The binder covers a patch of strands and loops on a CSD domain-containing protein from a Bacteriovoracaceae bacterium, where aromatic and aliphatic side chains lie among acidic ones.

Target sequence: MEKIGRVLWWSDKDKNGIITDPRGNEYYFDESVLKTISKKKVISGAIVLFDENTSVIDVVCAKNVEIPLGKSKEKLEKIYQIESVQLSLF

The starting design is a helical minibinder of 81 residues: NSPKERLNDVARELRARVRDREARRAAILMLGIAAKALETGDVGKLRRNKDKIARELRGVSPEEREAVERAYERVMAIVEQ

Folding the sequences together gives this model.
């Protein structure tokens, strides 16, 4: 199931990071699950699309991580912001 | 019993005990690195990130800090076999 998130931080040294979703859930990811075209664009604050990875441990990892480009990026940033505000009102 | 199952046990126990945002983040970092170590056999990253995990816990209550720190030792034991 495809999810929208934002890179909380990325370490160039360790090639790993944390993604947050609009609900505040956090997911571990590393370079091995980052799509090739996205590797040069991964930075703190980047919008991502990803799936939950349940192959080893429950729901703390991401896989199939992709940083959208161009107009798709702008659309997803707006969606992320709207969902984050709506959840904070509850 | 298996390393994967034991790691999942740690994750479930931490999820039940840890509420603070920074403590949850430290737990996710630790568990994510450990899950990858089980896949690749590379435990070095978990050791290299020990100080980072500890820094994430500086503002956390003593109870939750201790829970994550105990979990780190359990996780290291699981991935090193």
């Amino acid at each position: 199931m495809e999810k929208i998130g934002r890179v909380l931080w990325w370490s160039d040294k360790d090639k790993n990071g944390i993604i947050t979703d609009p609900r505040g859930n956090e997911y571990y990811f590393d370079e091995s699950v980052l799509k090739t075209i996205s590797k040069k664009k991964v930075i703190s604050g980047a919008i991502v699309l990803f799936d939950e990875n349940t192959s080893v441990i429950d729901v703390v990892c991401a896989k199939n991580v992709e940083i959208p480009l161009g107009k798709s990026k702008e659309k997803l940033e707006k969606i992320y912001q709207i969902e984050s505000v709506q959840l904070s009102l509850f | 019993n298996s390393p994967k199952e034991r790691l999942n046990d740690v994750a479930r126990e931490l999820r039940a005990r840890v509420r603070d945002r920074e403590a949850r983040r430290a737990a996710i970092l630790m568990l994510g690195i450990a899950a990858k170590a089980l896949e690749t056999g590379d435990v070095g990253k978990l050791r290299r990130n020990k100080d980072k995990i500890a820094r994430e816990l500086r503002g956390v209550s003593p109870e939750e800090r201790e829970a994550v720190e105990r979990a780190y030792e359990r996780v290291m034991a699981i991935v090193e076999q």

All structures and effects here come from computer prediction, not measurement. Each mutant is compared with the parent sequence, the best design up to that point. Substitutions are always in the binder and come in pairs, so their separate effects remain uncertain.

Problem: What do L7G in helix 1 and L29V in helix 2 do?

Solution: Computed binding goes down sharply. Binder L7 packs against target I57, which glycine hardly reaches. At position 29, valine keeps target W9 and picks up I18 but loses Y28. Both substitutions probably leave hydrophobic surface less well covered.

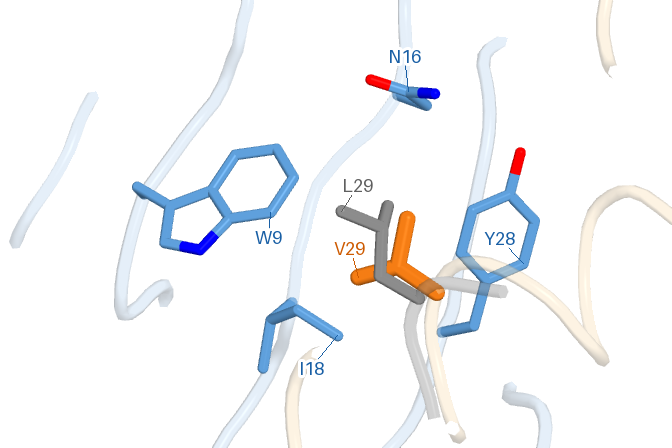
L29V beside target W9, N16, I18 and Y28, with the old side chain gray, the new one orange and target residues blue. Each close-up shows one of several predicted models, with close polar atoms joined by dashes; the text goes by what most predictions agree on, which may be fewer bonds.

Problem: How does K4G in helix 1 fare with K52E in helix 3?

Solution: Computed binding goes down. Binder K4 hydrogen-bonds to the backbone of target S55 and leans on V56, while binder K52 rests against target W9. Neither replacement keeps a lasting contact, suggesting that the lysines' reach is useful.

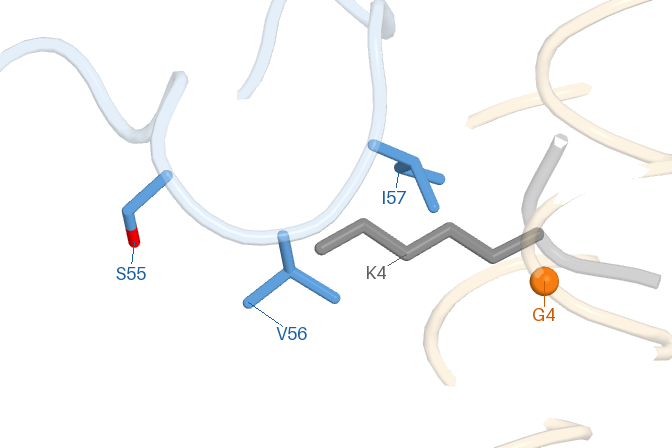
K4G with target S55, V56 and I57.

Problem: What follows from N8M in helix 1 and K45L in helix 3?

Solution: The mutant shows a large drop in computed binding. Binder N8 and K45 hydrogen-bond to the target backbone at V56 and D14, respectively. Their nonpolar replacements cannot do this, and new contacts elsewhere apparently fail to compensate.

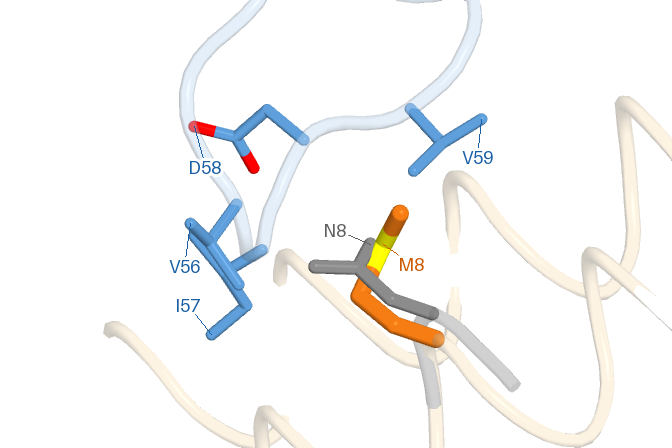
N8M near target V56, I57, D58 and V59.

Problem: Suppose N8V is paired with I28K in helix 2. What happens?

Solution: Computed binding goes far down, and the model cannot place the binder reliably. In the parent sequence, I28 nestles against target E26, Y28 and V60. Lysine may bring charge into a largely hydrophobic spot, while valine lacks the hydrogen-bonding amide of binder N8.

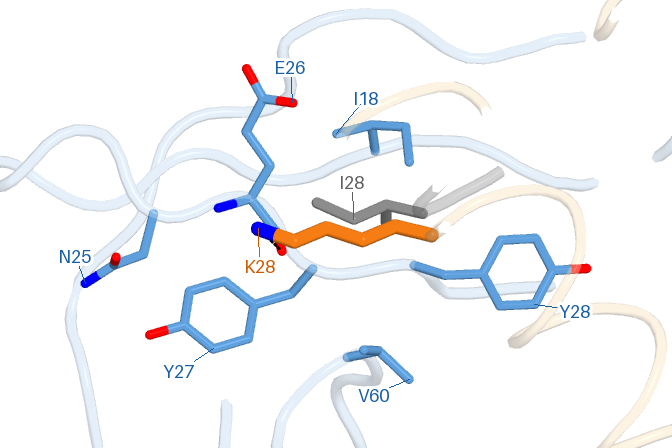
I28K among target I18, E26, Y27, Y28 and V60.

Problem: What is the effect of R15N in helix 1 with K36D in helix 2?

Solution: It lowers computed binding. Binder R15 only grazes target D58 and V59, so little is visibly lost there. Binder K36 hydrogen-bonds to target S32, whereas aspartate loses that bond and sits near target D30, where the like charges probably repel.

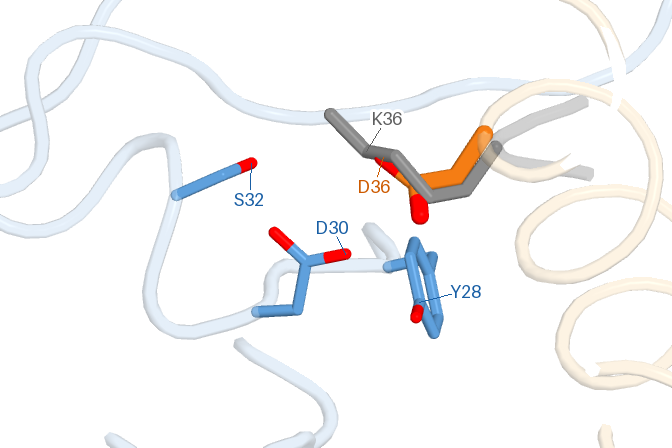
K36D with target Y28, D30 and S32.

Problem: What about N8I with I28R?

Solution: Computed binding falls steeply, with no dependable pose. Again, a branched hydrocarbon replaces the amide of binder N8 and a positive charge replaces the packing of binder I28. Either could be responsible.

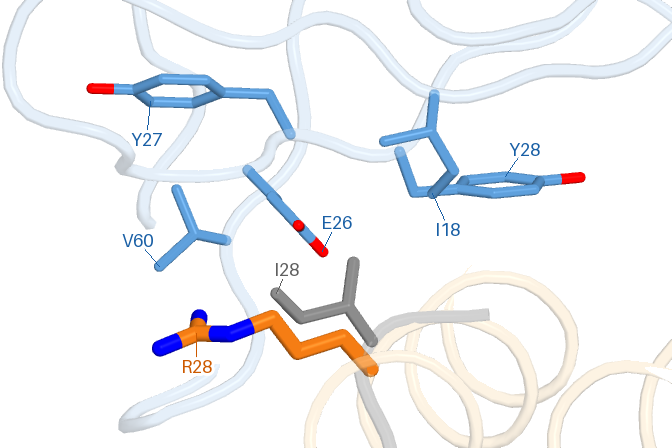
I28R among target I18, E26, Y27, Y28 and V60.

Problem: How do I28H and A35I, both in helix 2, affect the complex?

Solution: They send computed binding far down and leave the pose uncertain. Binder A35 lies against target V56 and I57, where isoleucine may be too bulky. Histidine, like lysine and arginine, puts polar atoms at the hydrophobic position 28.

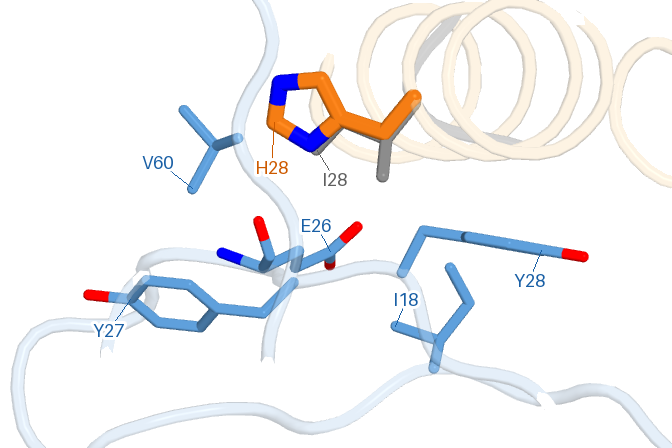
I28H among target I18, E26, Y27, Y28 and V60.

Problem: What happens with L29Y and K36R in helix 2?

Solution: Computed binding goes up, and this mutant becomes the parent sequence. Tyrosine keeps leucine's packing on target W9 and Y28, extends it to I18 and N16, and hydrogen-bonds to N16. Arginine retains the bond to target S32 and adds a salt bridge with D30. Both plausibly help by adding to existing contacts.

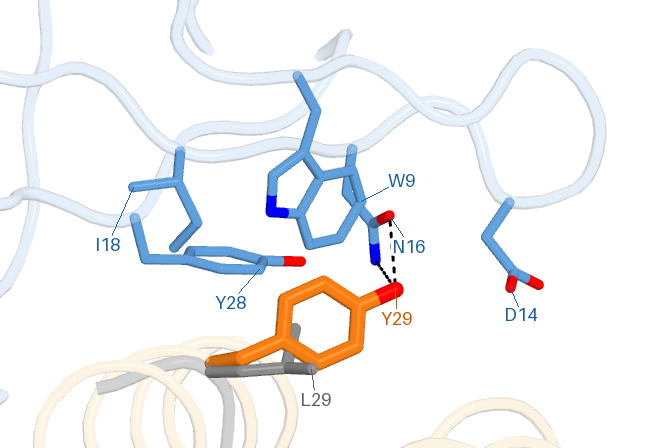
L29Y with target W9, D14, N16, I18 and Y28.

Problem: What do G32A and R36T in the same helix bring?

Solution: They bring a large fall in computed binding and no trustworthy pose. Threonine cannot replace the salt bridge from binder R36 to target D30. Binder G32 just brushes target Y28 and C61, and even a methyl group might crowd that approach.

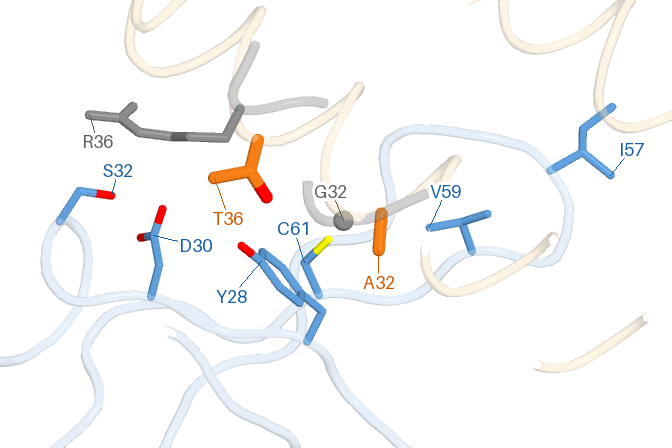
R36T and G32A near target Y28, D30, S32, I57, V59 and C61.

Problem: How does A11R in helix 1 fare with E73D in helix 4?

Solution: Computed binding rises, so both substitutions are carried forward. Binder A11 has no lasting target contact, but arginine lies along target I57, D58, V59 and V60. Position 73 stays clear of the target, making the long arginine the likelier cause.

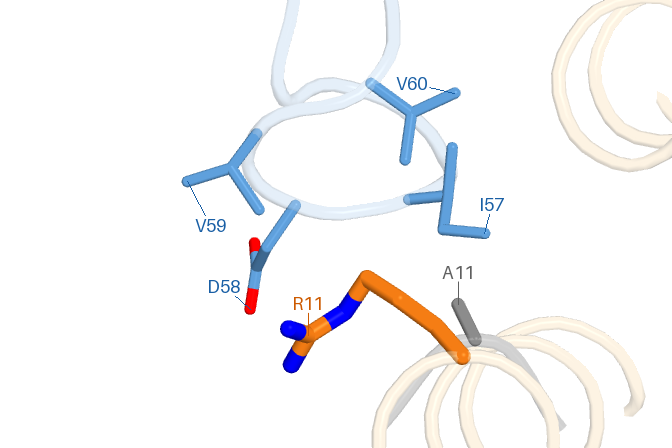
A11R with target I57, D58, V59 and V60.

Problem: What comes of A35E in helix 2 with R48L in helix 3?

Solution: Computed binding goes down heavily, and the binder's placement is unreliable. Glutamate puts a charge where binder A35 meets the nonpolar target V56. Leucine cannot form the salt bridge from binder R48 to target D14. Both may be costly.

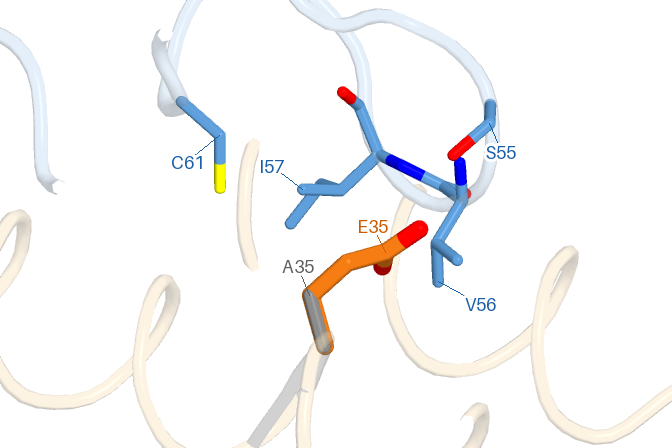
A35E, laid onto the parent sequence's pose, with target S55, V56, I57 and C61.

Problem: What do K4Y in helix 1 and I33L in helix 2 change?

Solution: Down goes computed binding. Tyrosine still touches target V56 but lacks lysine's hydrogen bond to the S55 backbone. Leucine, like isoleucine, rests on target Y28, while binder L31 loses target I57. The missing bond may matter, since glycine at position 4 also lacks it.

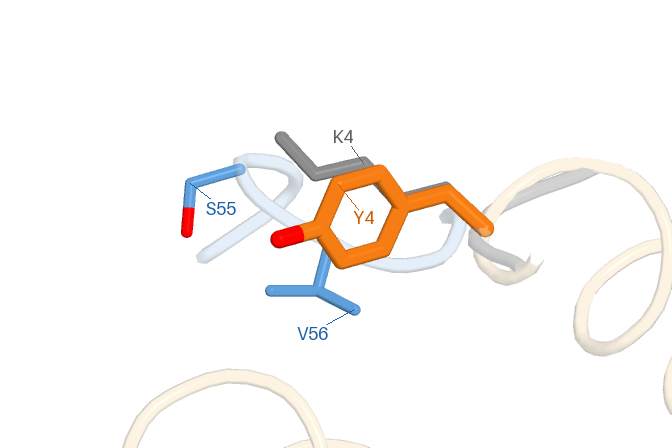
K4Y beside target S55 and V56.

Problem: What happens when Y29V accompanies A35E?

Solution: Computed binding is much lower. Valine keeps target W9 and I18 but gives up Y28 and the hydrogen bond to N16. Glutamate trades target V56 for V59 and C61, and binder N8 and R11 lose contacts along that loop, suggesting a disturbed fit.

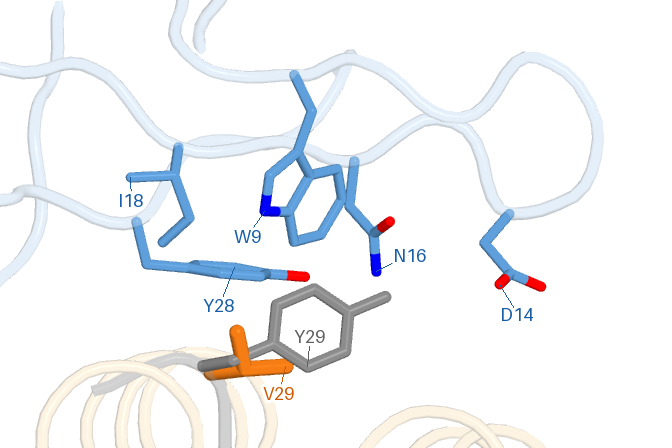
Y29V with target W9, D14, N16, I18 and Y28.

Problem: What is the result of I33R in helix 2 with N49Q in helix 3?

Solution: Computed binding goes down. Arginine keeps isoleucine's contact with target Y28 and adds a salt bridge to D14, but glutamine loses asparagine's hydrogen bond to D14. Binder Y29 also leaves target I18, and helix 1 changes partners. A new salt bridge evidently does not guarantee a predicted gain.

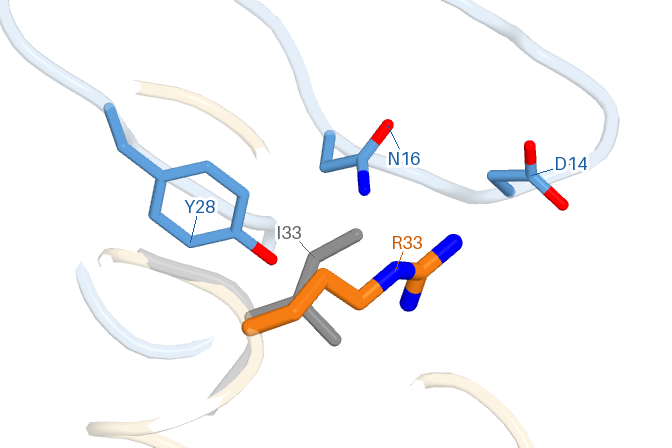
I33R with target D14, N16 and Y28.

Problem: How does N49D fare with E69R in helix 4?

Solution: Computed binding goes up, giving a new parent sequence. The local contacts do not explain this: aspartate replaces a hydrogen bond to target D14 with a nearby like charge, and position 69 has no lasting target contact. Binder K4 and N8 now engage target D58, but they also do so in the preceding mutant.

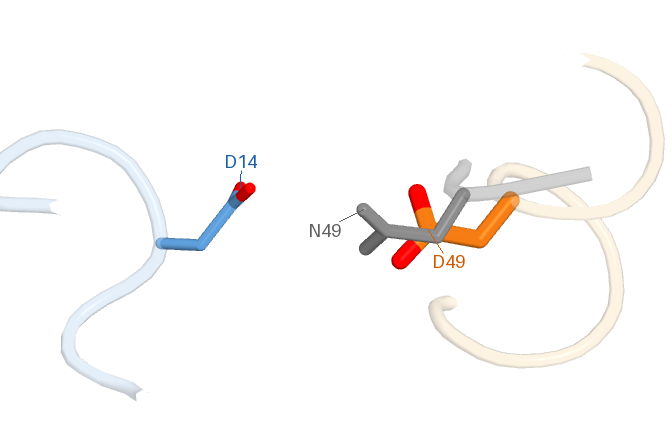
N49D beside target D14.

Problem: What do L7I in helix 1 and L31V in helix 2 do?

Solution: Computed binding drops greatly, and no reliable pose emerges. Both binder leucines pack against target I57, with L31 also reaching V60. The replacements stay hydrophobic but branch nearer the backbone, which may spoil the fit or weaken the helices.

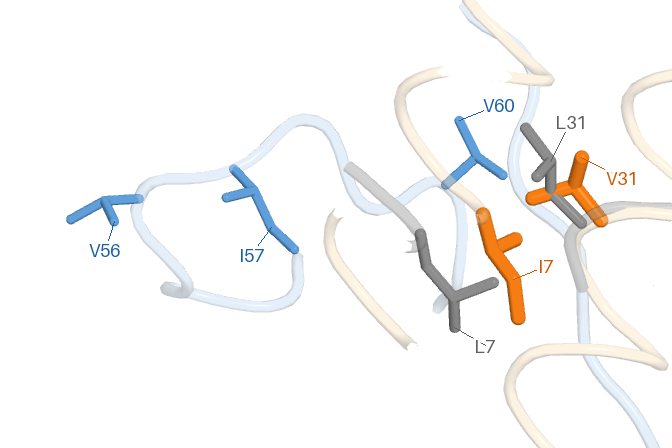
L31V and L7I with target V56, I57 and V60.

The best design overall carries A11R, L29Y, K36R, N49D, E69R and E73D. Its computed binding is far above that of the start, and its interface is modelled with confidence.

Final sequence: NSPKERLNDVRRELRARVRDREARRAAIYMLGIAARALETGDVGKLRRDKDKIARELRGVSPEEREAVRRAYDRVMAIVEQ

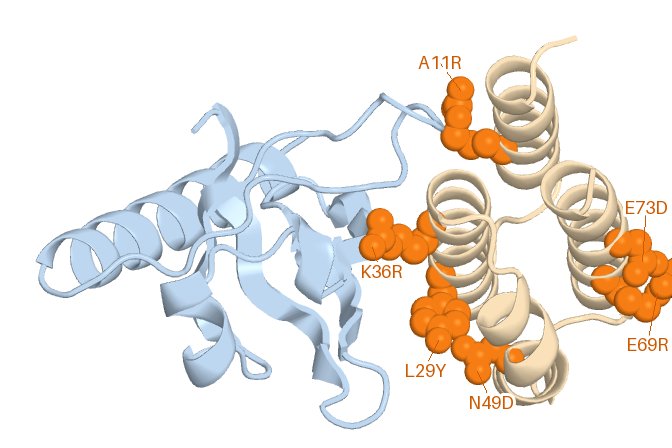
The final complex, with the target pale blue, the binder pale orange and side chains that differ from the start as orange spheres.

The predictions favor a hydrophobic center on this target. Binder L7, I28, L31 and a small A35 cover target V56, I57 and V60. Binder Y29 and I33 meet target Y28, with the tyrosine also covering W9 and hydrogen-bonding to N16.

Around that center, they favor hydrogen bonds and positive charges. Binder K4, N8 and R11 grip the loop containing target D58, including its backbone. Binder R25 pairs with target E26, R36 with D30, and K45 and K52 with D14.

As far as paired substitutions can show, the predictions argue against polar residues at binder position 28, nonpolar ones at 8, larger ones at 32 or 35, and aspartate or threonine at 36. They also disfavor replacing K4 or trading the interface leucines for smaller or differently branched side chains.